# Shaping a minibinder against a YqcC family protein

A glutamate stands out on this YqcC family protein from a Gammaproteobacteria bacterium. Our starting design, a 64-residue minibinder, pairs with its charge, hydrogen-bonds to it and lays nonpolar side chains against it.

The target: MAPSSAYSPRSLAVVFTAPACKDNRQSASNGGAVRDRLTSLLQDLERELRMQARWETESPSAEALRSTEPFAVDAMDFDQWLQWILLPRMHELLRRQLPLPANCAIQPMAEEVYSADDPGGLRIVAIIGEIDALLTDNQGGLN

The starting binder: QVEISDEQMKRLREIFKRSGGTLIYLQAIENGEPPKPYPYELSPEHEEIIRKAFERFLSRKESQ

The two are predicted to dock like this:
């Protein structure tokens, strides 16, 4: 049940299409603009994963989802970590208006995973780099 | 079996050392409370976990 994914496949689809956000007005503060931009980047990341056939319909096991290693590196591939951990957790932070993480440094890991001769992977790296930069700027200057 | 290079392992060490705690707390976000930083120390056991994981990844990538 819940161990089979952080969200059910139907719930994840709802979260990633952002229907819950459709009637929210982004706040006018700098924090609201950052969160709006983050939402857009997360949607772009999902779109790229889907377009490149990197999006799965069956979640990793409950044990894998409980990994305590960064990137769940012992339990799933990086594509899976993006889909089943990063995206749902970031959307949850946005939905709950909780503090956003800083200094994530996800881009360097993506650069190790996606080779220079993989244009689709490089597009994913670029989106992740914008996410990293946004979260770092939010920590250091936009609050 | 594909083995990770010393140079790549050095980069992975630095990535995990820099970001590990932040990423662990992201993975363990709890309802109703702000996320807390999780302690993460890059021990020899963790380095072996990273090495094995990335060697498996490289092996699958080579066979694509």
């Amino acid at each position: 049940m819940a161990p089979s994914s952080a969200y059910s496949p139907r719930s994840l689809a709802v979260v990633f299409t952002a229907p819950a956000c459709k009637d929210n007005r982004q706040s006018a503060s700098n924090g609201g603009a950052v969160r709006d931009r983050l939402t857009s980047l997360l949607q772009d990341l999902e779109r790229e994963l889907r377009m490149q056939a990197r999006w799965e319909t069956e979640s990793p096991s409950a044990e894998a989802l409980r990994s305590t290693e960064p990137f769940a590196v012992d339990a799933m591939d990086f594509d899976q970590w993006l889909q089943w951990i990063l995206l749902p957790r970031m959307h949850e932070l946005l939905r709950r208006q909780l503090p956003l993480p800083a200094n994530c440094a996800i881009q360097p890991m993506a650069e190790e995973v996606y080779s220079a001769d993989d244009p689709g992977g490089l597009r994913i790296v670029a989106i992740i780099g914008e996410i990293d930069a946004l979260l770092t700027d939010n920590q250091g200057g936009l609050n | 079996q594909v083995e990770i290079s010393d140079e790549q392992m050095k980069r992975l060490r630095e990535i995990f050392k820099r970001s590990g705690g932040t990423l662990i707390y992201l993975q363990a976000i709890e309802n109703g409370e702000p996320p807390k930083p999780y302690p993460y120390e890059l021990s020899p056991e963790h380095e072996e976990i990273i090495r094995k994981a990335f060697e498996r990844f490289l092996s699958r990538k080579e066979s694509q």

That glutamate is Glu112, and the binder meets it with Gln8, Arg11 and Leu12 from helix 1 and Phe54 from helix 2. All structures and binding effects here are computed predictions, not measurements. Each variant applies swaps to the parent, the best design so far.

## 1. Q27R + R56E

This variant is a poorer predicted binder than the parent. On helix 1, Arg27 only grazes the target's Arg66, Ser67 and Arg89, possibly bringing like charges too close. On helix 2, Glu56 gives up the old arginine's faint contact with target Asp74.

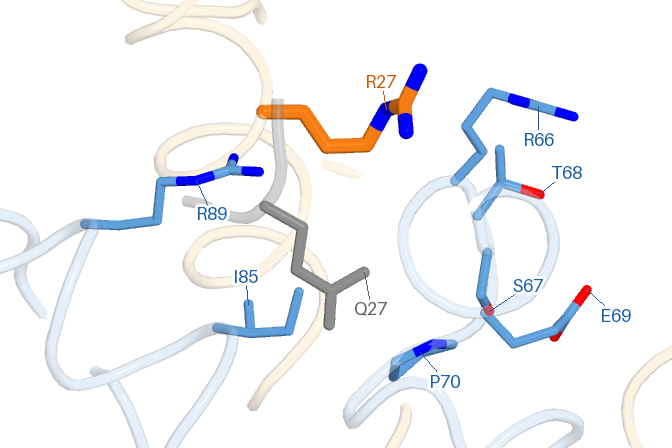
Q27R near target Arg66, Ser67 and Arg89, with the old side chain gray, the new one orange and target residues blue. These views use one predicted model apiece and draw its polar contacts as dashes; the description keeps to bonds found in a majority of the models.

## 2. F16L + G20D + Q27K + G32Y

The result is a far poorer predicted binder. It finds no reliable placement, so its contacts cannot be read. The parent's Phe16 lies against target Pro70, Phe71, Val73 and Met109, making the loss of that ring one plausible cause.

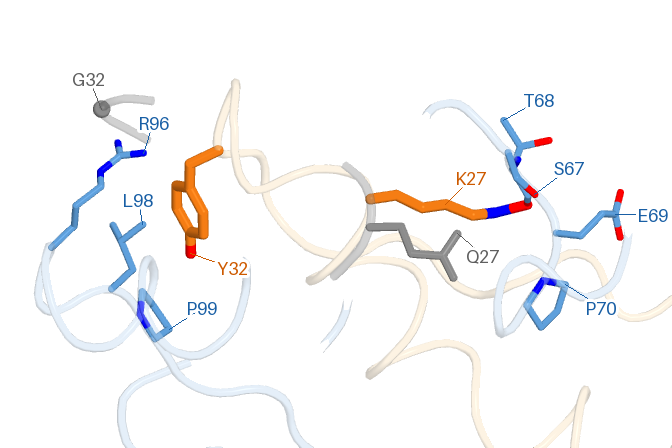
Q27K and G32Y, with target Ser67, Glu69, Arg96 and Leu98.

## 3. E30L + H46R + S59N

These swaps give a better predicted binder, which becomes the parent. Where Glu30 had no lasting contact, Leu30 on helix 1 rests against target Arg89 and Glu92. On helix 2, Arg46 turns a glancing contact with target Glu69 into a salt bridge. Either could help, while binder position 59 stays off the interface.

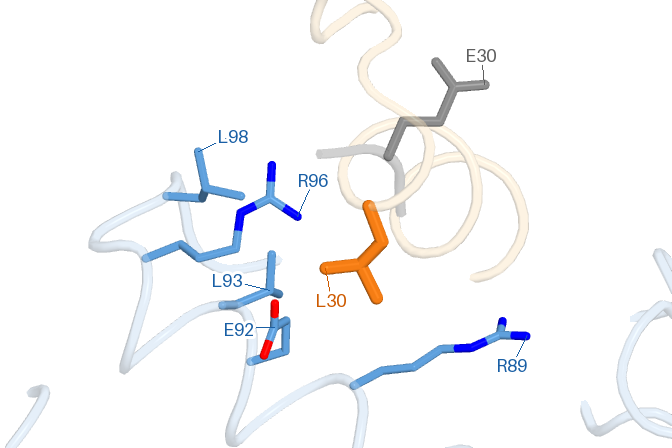
E30L beside target Arg89, Glu92 and Leu93.

## 4. L23Q + F54M

This pair makes a poorer predicted binder. Leu23 nestles against target Pro70, Phe71 and Trp81, whereas Gln23 hydrogen-bonds to Trp81 and the Ser67 backbone. Met54 keeps the phenylalanine's contacts with target Glu112 and Val113 but misses Met109. Thinner nonpolar packing may be the cost, though neither swap is isolated.

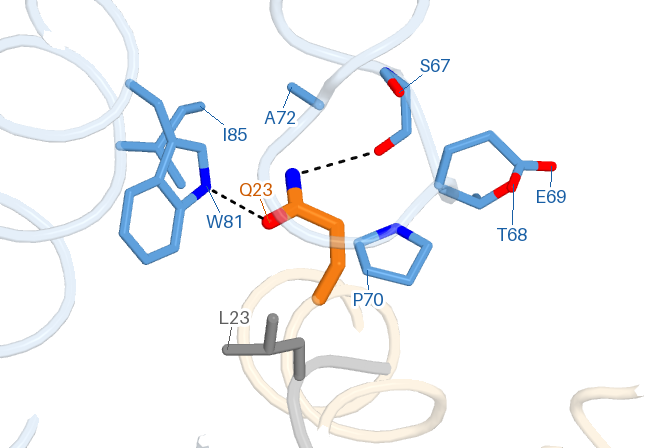
L23Q among target Ser67, Pro70 and Trp81.

## 5. S19Y + L26W + I50F

The variant is a poorer predicted binder. Tyr19 abandons serine's hydrogen bond to the target's Ala105 backbone and occupies Pro70, Phe71 and Trp81, which binder Leu23 loses. Trp26 extends to target Leu86 and Pro101, and Phe50 still only skims target Val73. The binder shifts, suggesting too much bulk along helix 1.

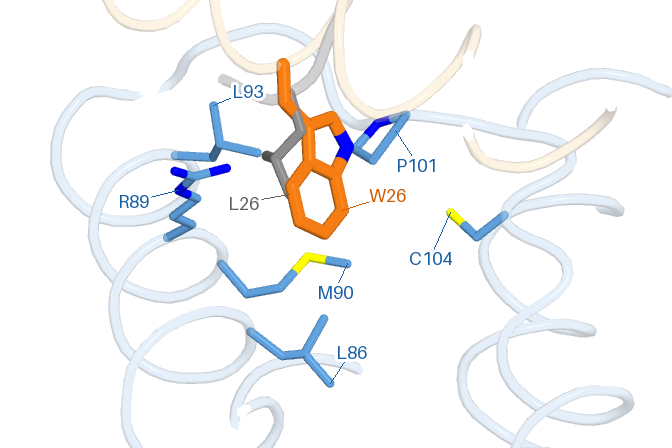
L26W with target Leu86, Arg89, Met90 and Pro101.

## 6. Q8R + R11N + L12V + I49M

Here too we get a poorer predicted binder. Arg8 gains a salt bridge to target Glu112, but the shorter Asn11 and Val12 hardly reach it, forfeiting the original bridge and packing. Met49 spreads from target Asp74 onto Glu69 and Val73, apparently without compensating.

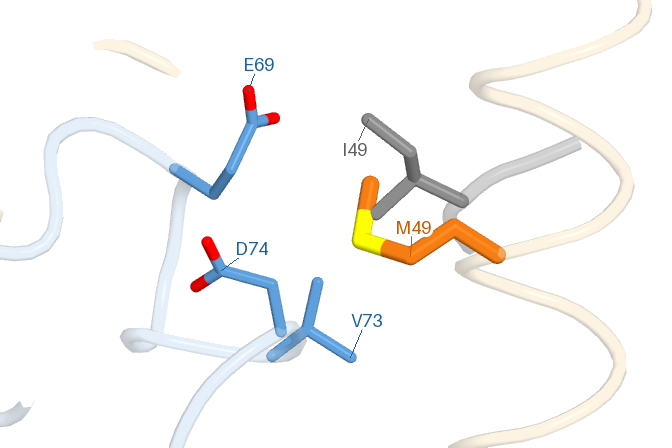
I49M beside target Glu69, Val73 and Asp74.

## 7. G20A + L26I + A53R + F57Y

A better predicted binder emerges, and all four swaps carry forward. On helix 2, Ala53 simply touched target Val73. Arg53 adds hydrogen bonds to the Val73 and Met76 backbones and a salt bridge to Asp77, while Tyr57 bonds to the target's Phe78 backbone. Long side chains with polar tips seem to suit this acidic stretch.

The binder also shifts. Ile26 keeps target Arg89 and trades Met90 for Leu93 and Pro101, and Ala20, like the glycine before it, only brushes target Pro70.

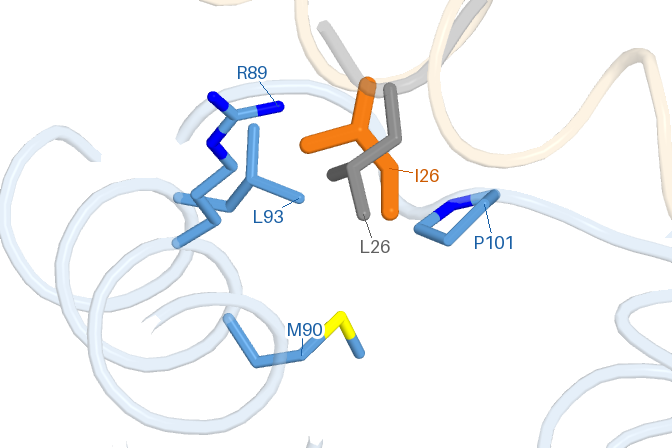
L26I with target Arg89, Met90, Leu93 and Pro101.

## 8. Y25F + R53M + F54Y + Y57H

This set yields a far poorer predicted binder. Met53 cannot supply arginine's hydrogen bonds or salt bridge, and His57 bonds to the target backbone at Val113 instead of Phe78. Tyr54 loses target Met109 and Val113. Phe25 still meets target Pro101, so the damage probably lies on helix 2.

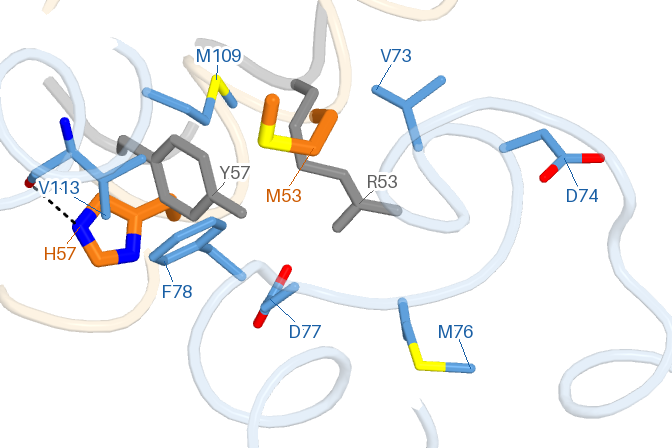
R53M and Y57H near target Val73, Asp77, Phe78 and Val113.

## 9. Q8F + I29F + Y40P

Against the parent, this is a much poorer predicted binder. Phe8 loses the hydrogen bond to target Glu112, and Pro40, in the binder's loop, loses the one to target Glu69. Phe29 keeps target Leu98 but slips off Leu93. Removing donors beside acidic residues may explain part of the drop.

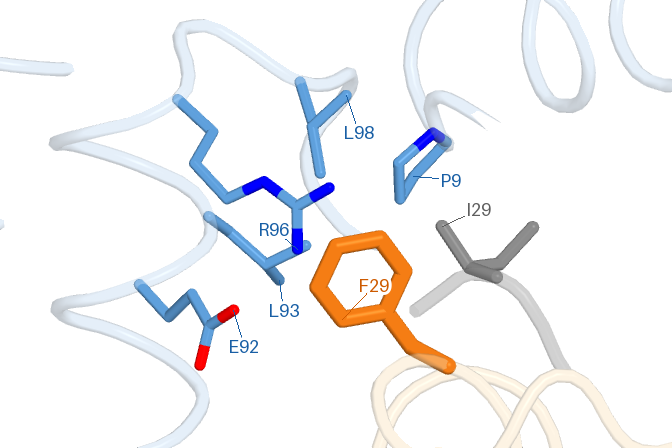
I29F near target Leu93 and Leu98, with the old binder overlaid on the new pose.

## 10. L30F + I50Y + Y57I + R60N

These swaps also produce a far poorer predicted binder. Ile57 and Asn60 fall out of contact, giving up target Asp77, Phe78 and Val113. Phe30 holds target Arg89 but releases Glu92, Leu93 and Arg96. The binder moves, and a new hydrogen bond from Tyr50 to target Glu69 seems too little in return.

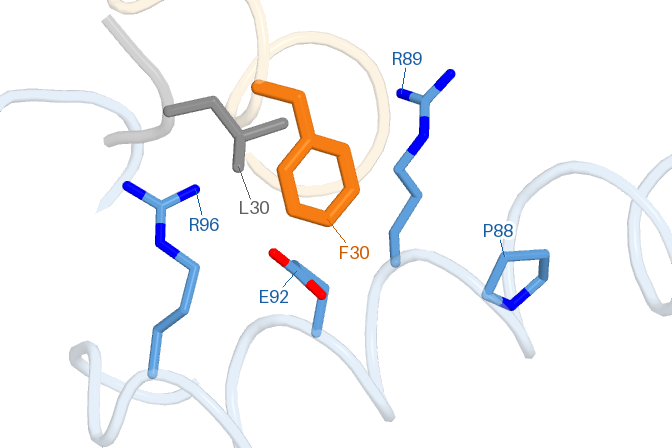
L30F near target Arg89 and Glu92, with the old binder overlaid on the new pose.

## 11. R11K + Y40E + R53K

The outcome is a poorer predicted binder. The lysines preserve the salt bridges to target Glu112 and Asp77, though Lys53 no longer packs against target Met76. Glu40 loses tyrosine's hold on target Glu69 and Pro70, and the like charge may repel it.

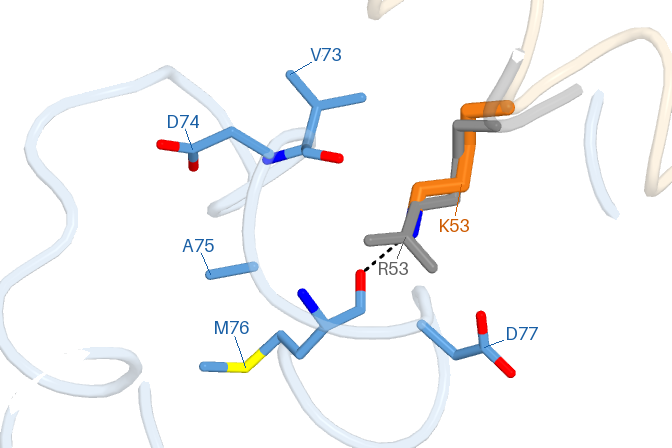
R53K beside target Val73, Met76 and Asp77.

## 12. A20R + L30A + R60K

This variant is a far poorer predicted binder. Arg20 finds no stable partner, and Lys60 retains the salt bridge to target Asp77. As the binder shifts, little Ala30 loses target Glu92, Leu93 and Arg96, and binder Ile26 leaves target Pro101. Either helix 1 swap could be disturbing the fit.

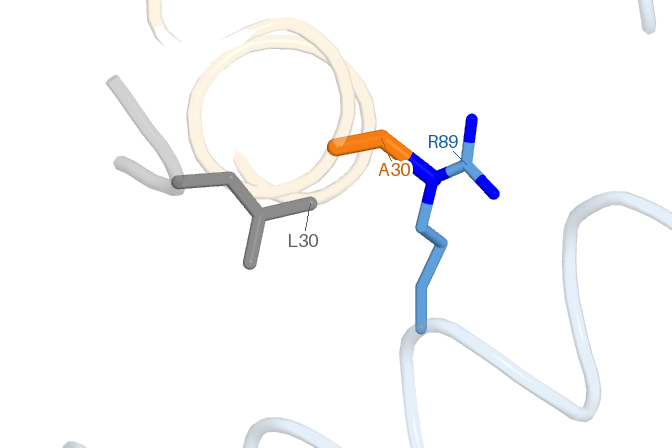
L30A by target Arg89, with the old binder overlaid on the new pose.

## 13. T22D + Q27A + L30Q + P35E

Predicted binding is essentially unchanged, so the parent stays. Ala27 and Gln30 largely let go of target Arg89, and position 35 remains out of contact. Asp22, however, exchanges packing against target Cys104 for hydrogen bonds to the Ala102 and Asn103 backbones, and binder Tyr25 gains target Leu93 and Pro99. Gains and losses may cancel.

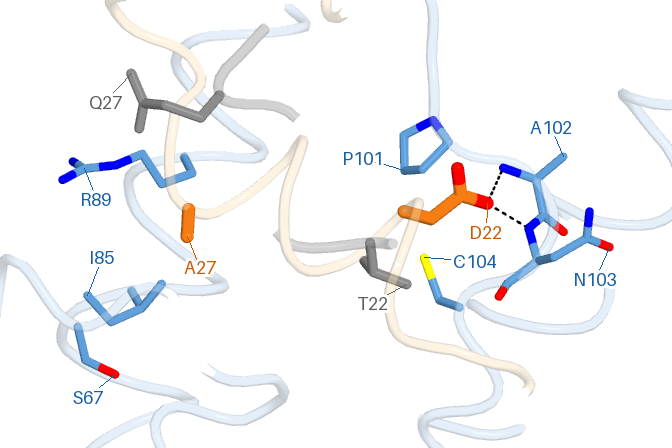
T22D and Q27A, with target Arg89, Ala102 and Asn103.

## 14. I29T + Y40W + R46E + Y57F

Together these make a much poorer predicted binder. Trp40 and Glu46 both disengage from target Glu69, the latter replacing a complementary charge with a like one. Thr29 keeps isoleucine's partners. In the shifted pose, Phe57 packs broadly but lacks the hydroxyl to bond with target Phe78. Lost polar contacts are a likely cause.

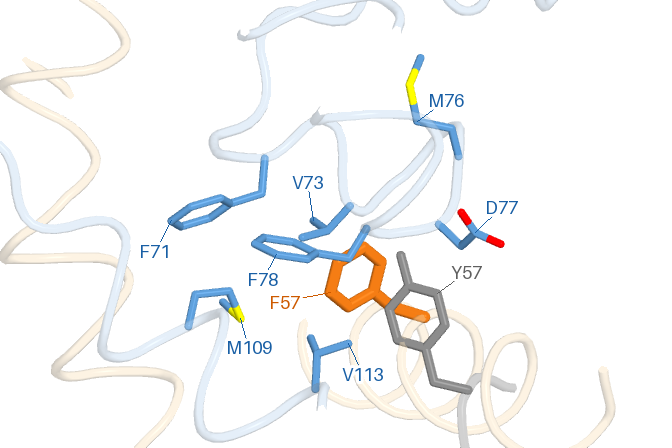
Y57F among target Asp77, Phe78 and Val113, with the old binder overlaid on the new pose.

## 15. L23Q + I29V

This pair gives a better predicted binder and becomes the parent. Gln23 stays against target Pro70, leaves Trp81 and hydrogen-bonds to the Phe71 backbone, which leucine's side chain cannot do. Val29 still reaches target Leu93 and Leu98. Variant 4 also carried L23Q, so its effect may depend on the surrounding residues, or the companion swaps may decide the outcome.

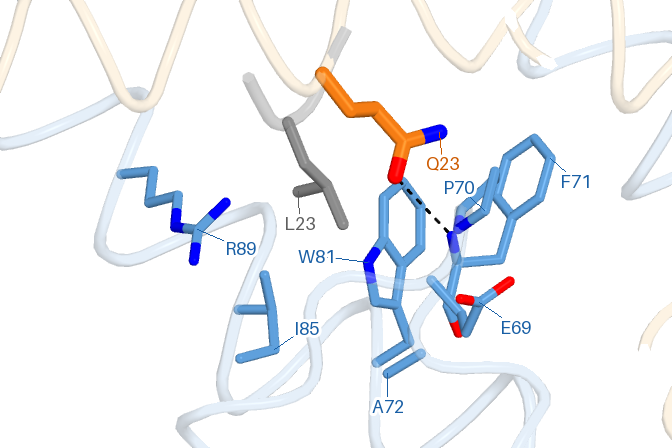
L23Q beside target Pro70, Phe71 and Trp81.

## 16. F16W + I26V + F54V + K61R

The result is a far poorer predicted binder. Trp16 loses target Met109, and Val54 loses Met109, Glu112 and Val113, probably leaving that patch poorly covered. Val26 keeps isoleucine's partners. Arg61 trades target Ser115 for a salt bridge to Asp79, but approaches the target's positive Arg54.

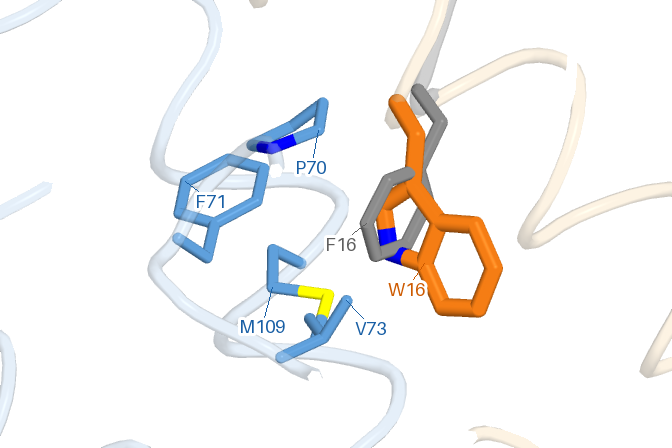
F16W with target Pro70, Phe71, Val73 and Met109.

## The resulting design

Variant 15 is the best overall and a far better predicted binder than the start, with a confidently modelled interface. It carries G20A + L23Q + L26I + I29V + E30L + H46R + A53R + F57Y + S59N.

Its sequence: QVEISDEQMKRLREIFKRSAGTQIYIQAVLNGEPPKPYPYELSPEREEIIRKRFERYLNRKESQ

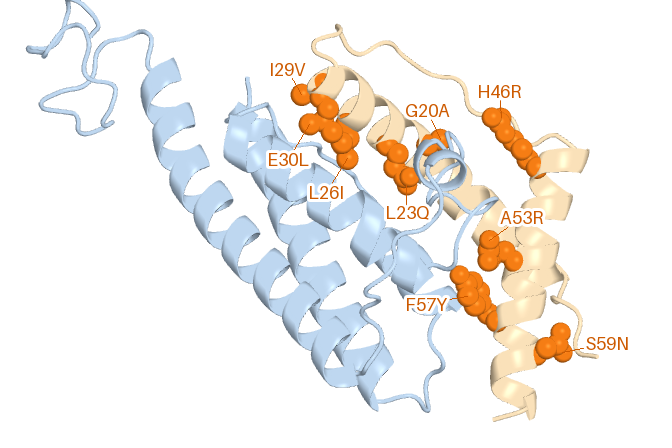
The final complex, with the target pale blue, the binder pale orange and side chains changed from the start as orange spheres.

## What this target wants

The swaps came in groups, so preferences at single positions are inferences. The predictions favor phenylalanine at binder positions 16 and 54, covering the nonpolar patch around target Phe71, Met109 and Val113. They also favor medium aliphatic side chains at 26, 29 and 30, around target Leu93, although glutamine at 30 is tolerated alongside other swaps.

The target's acids are best matched by donors and positive charges: binder Gln8 and Arg11 for Glu112, Arg46 for Glu69, and Arg53 and Arg60 for Asp77. Binder Ser19, Thr22, Gln23, Arg53 and Tyr57 add hydrogen bonds to the target's backbone, and Tyr40 covers target Pro70.

The predictions argue against crowding positions 19 and 26 with large rings, shortening 11, 12 or 54, putting acids at 40 or 46, and replacing the tyrosine at 57.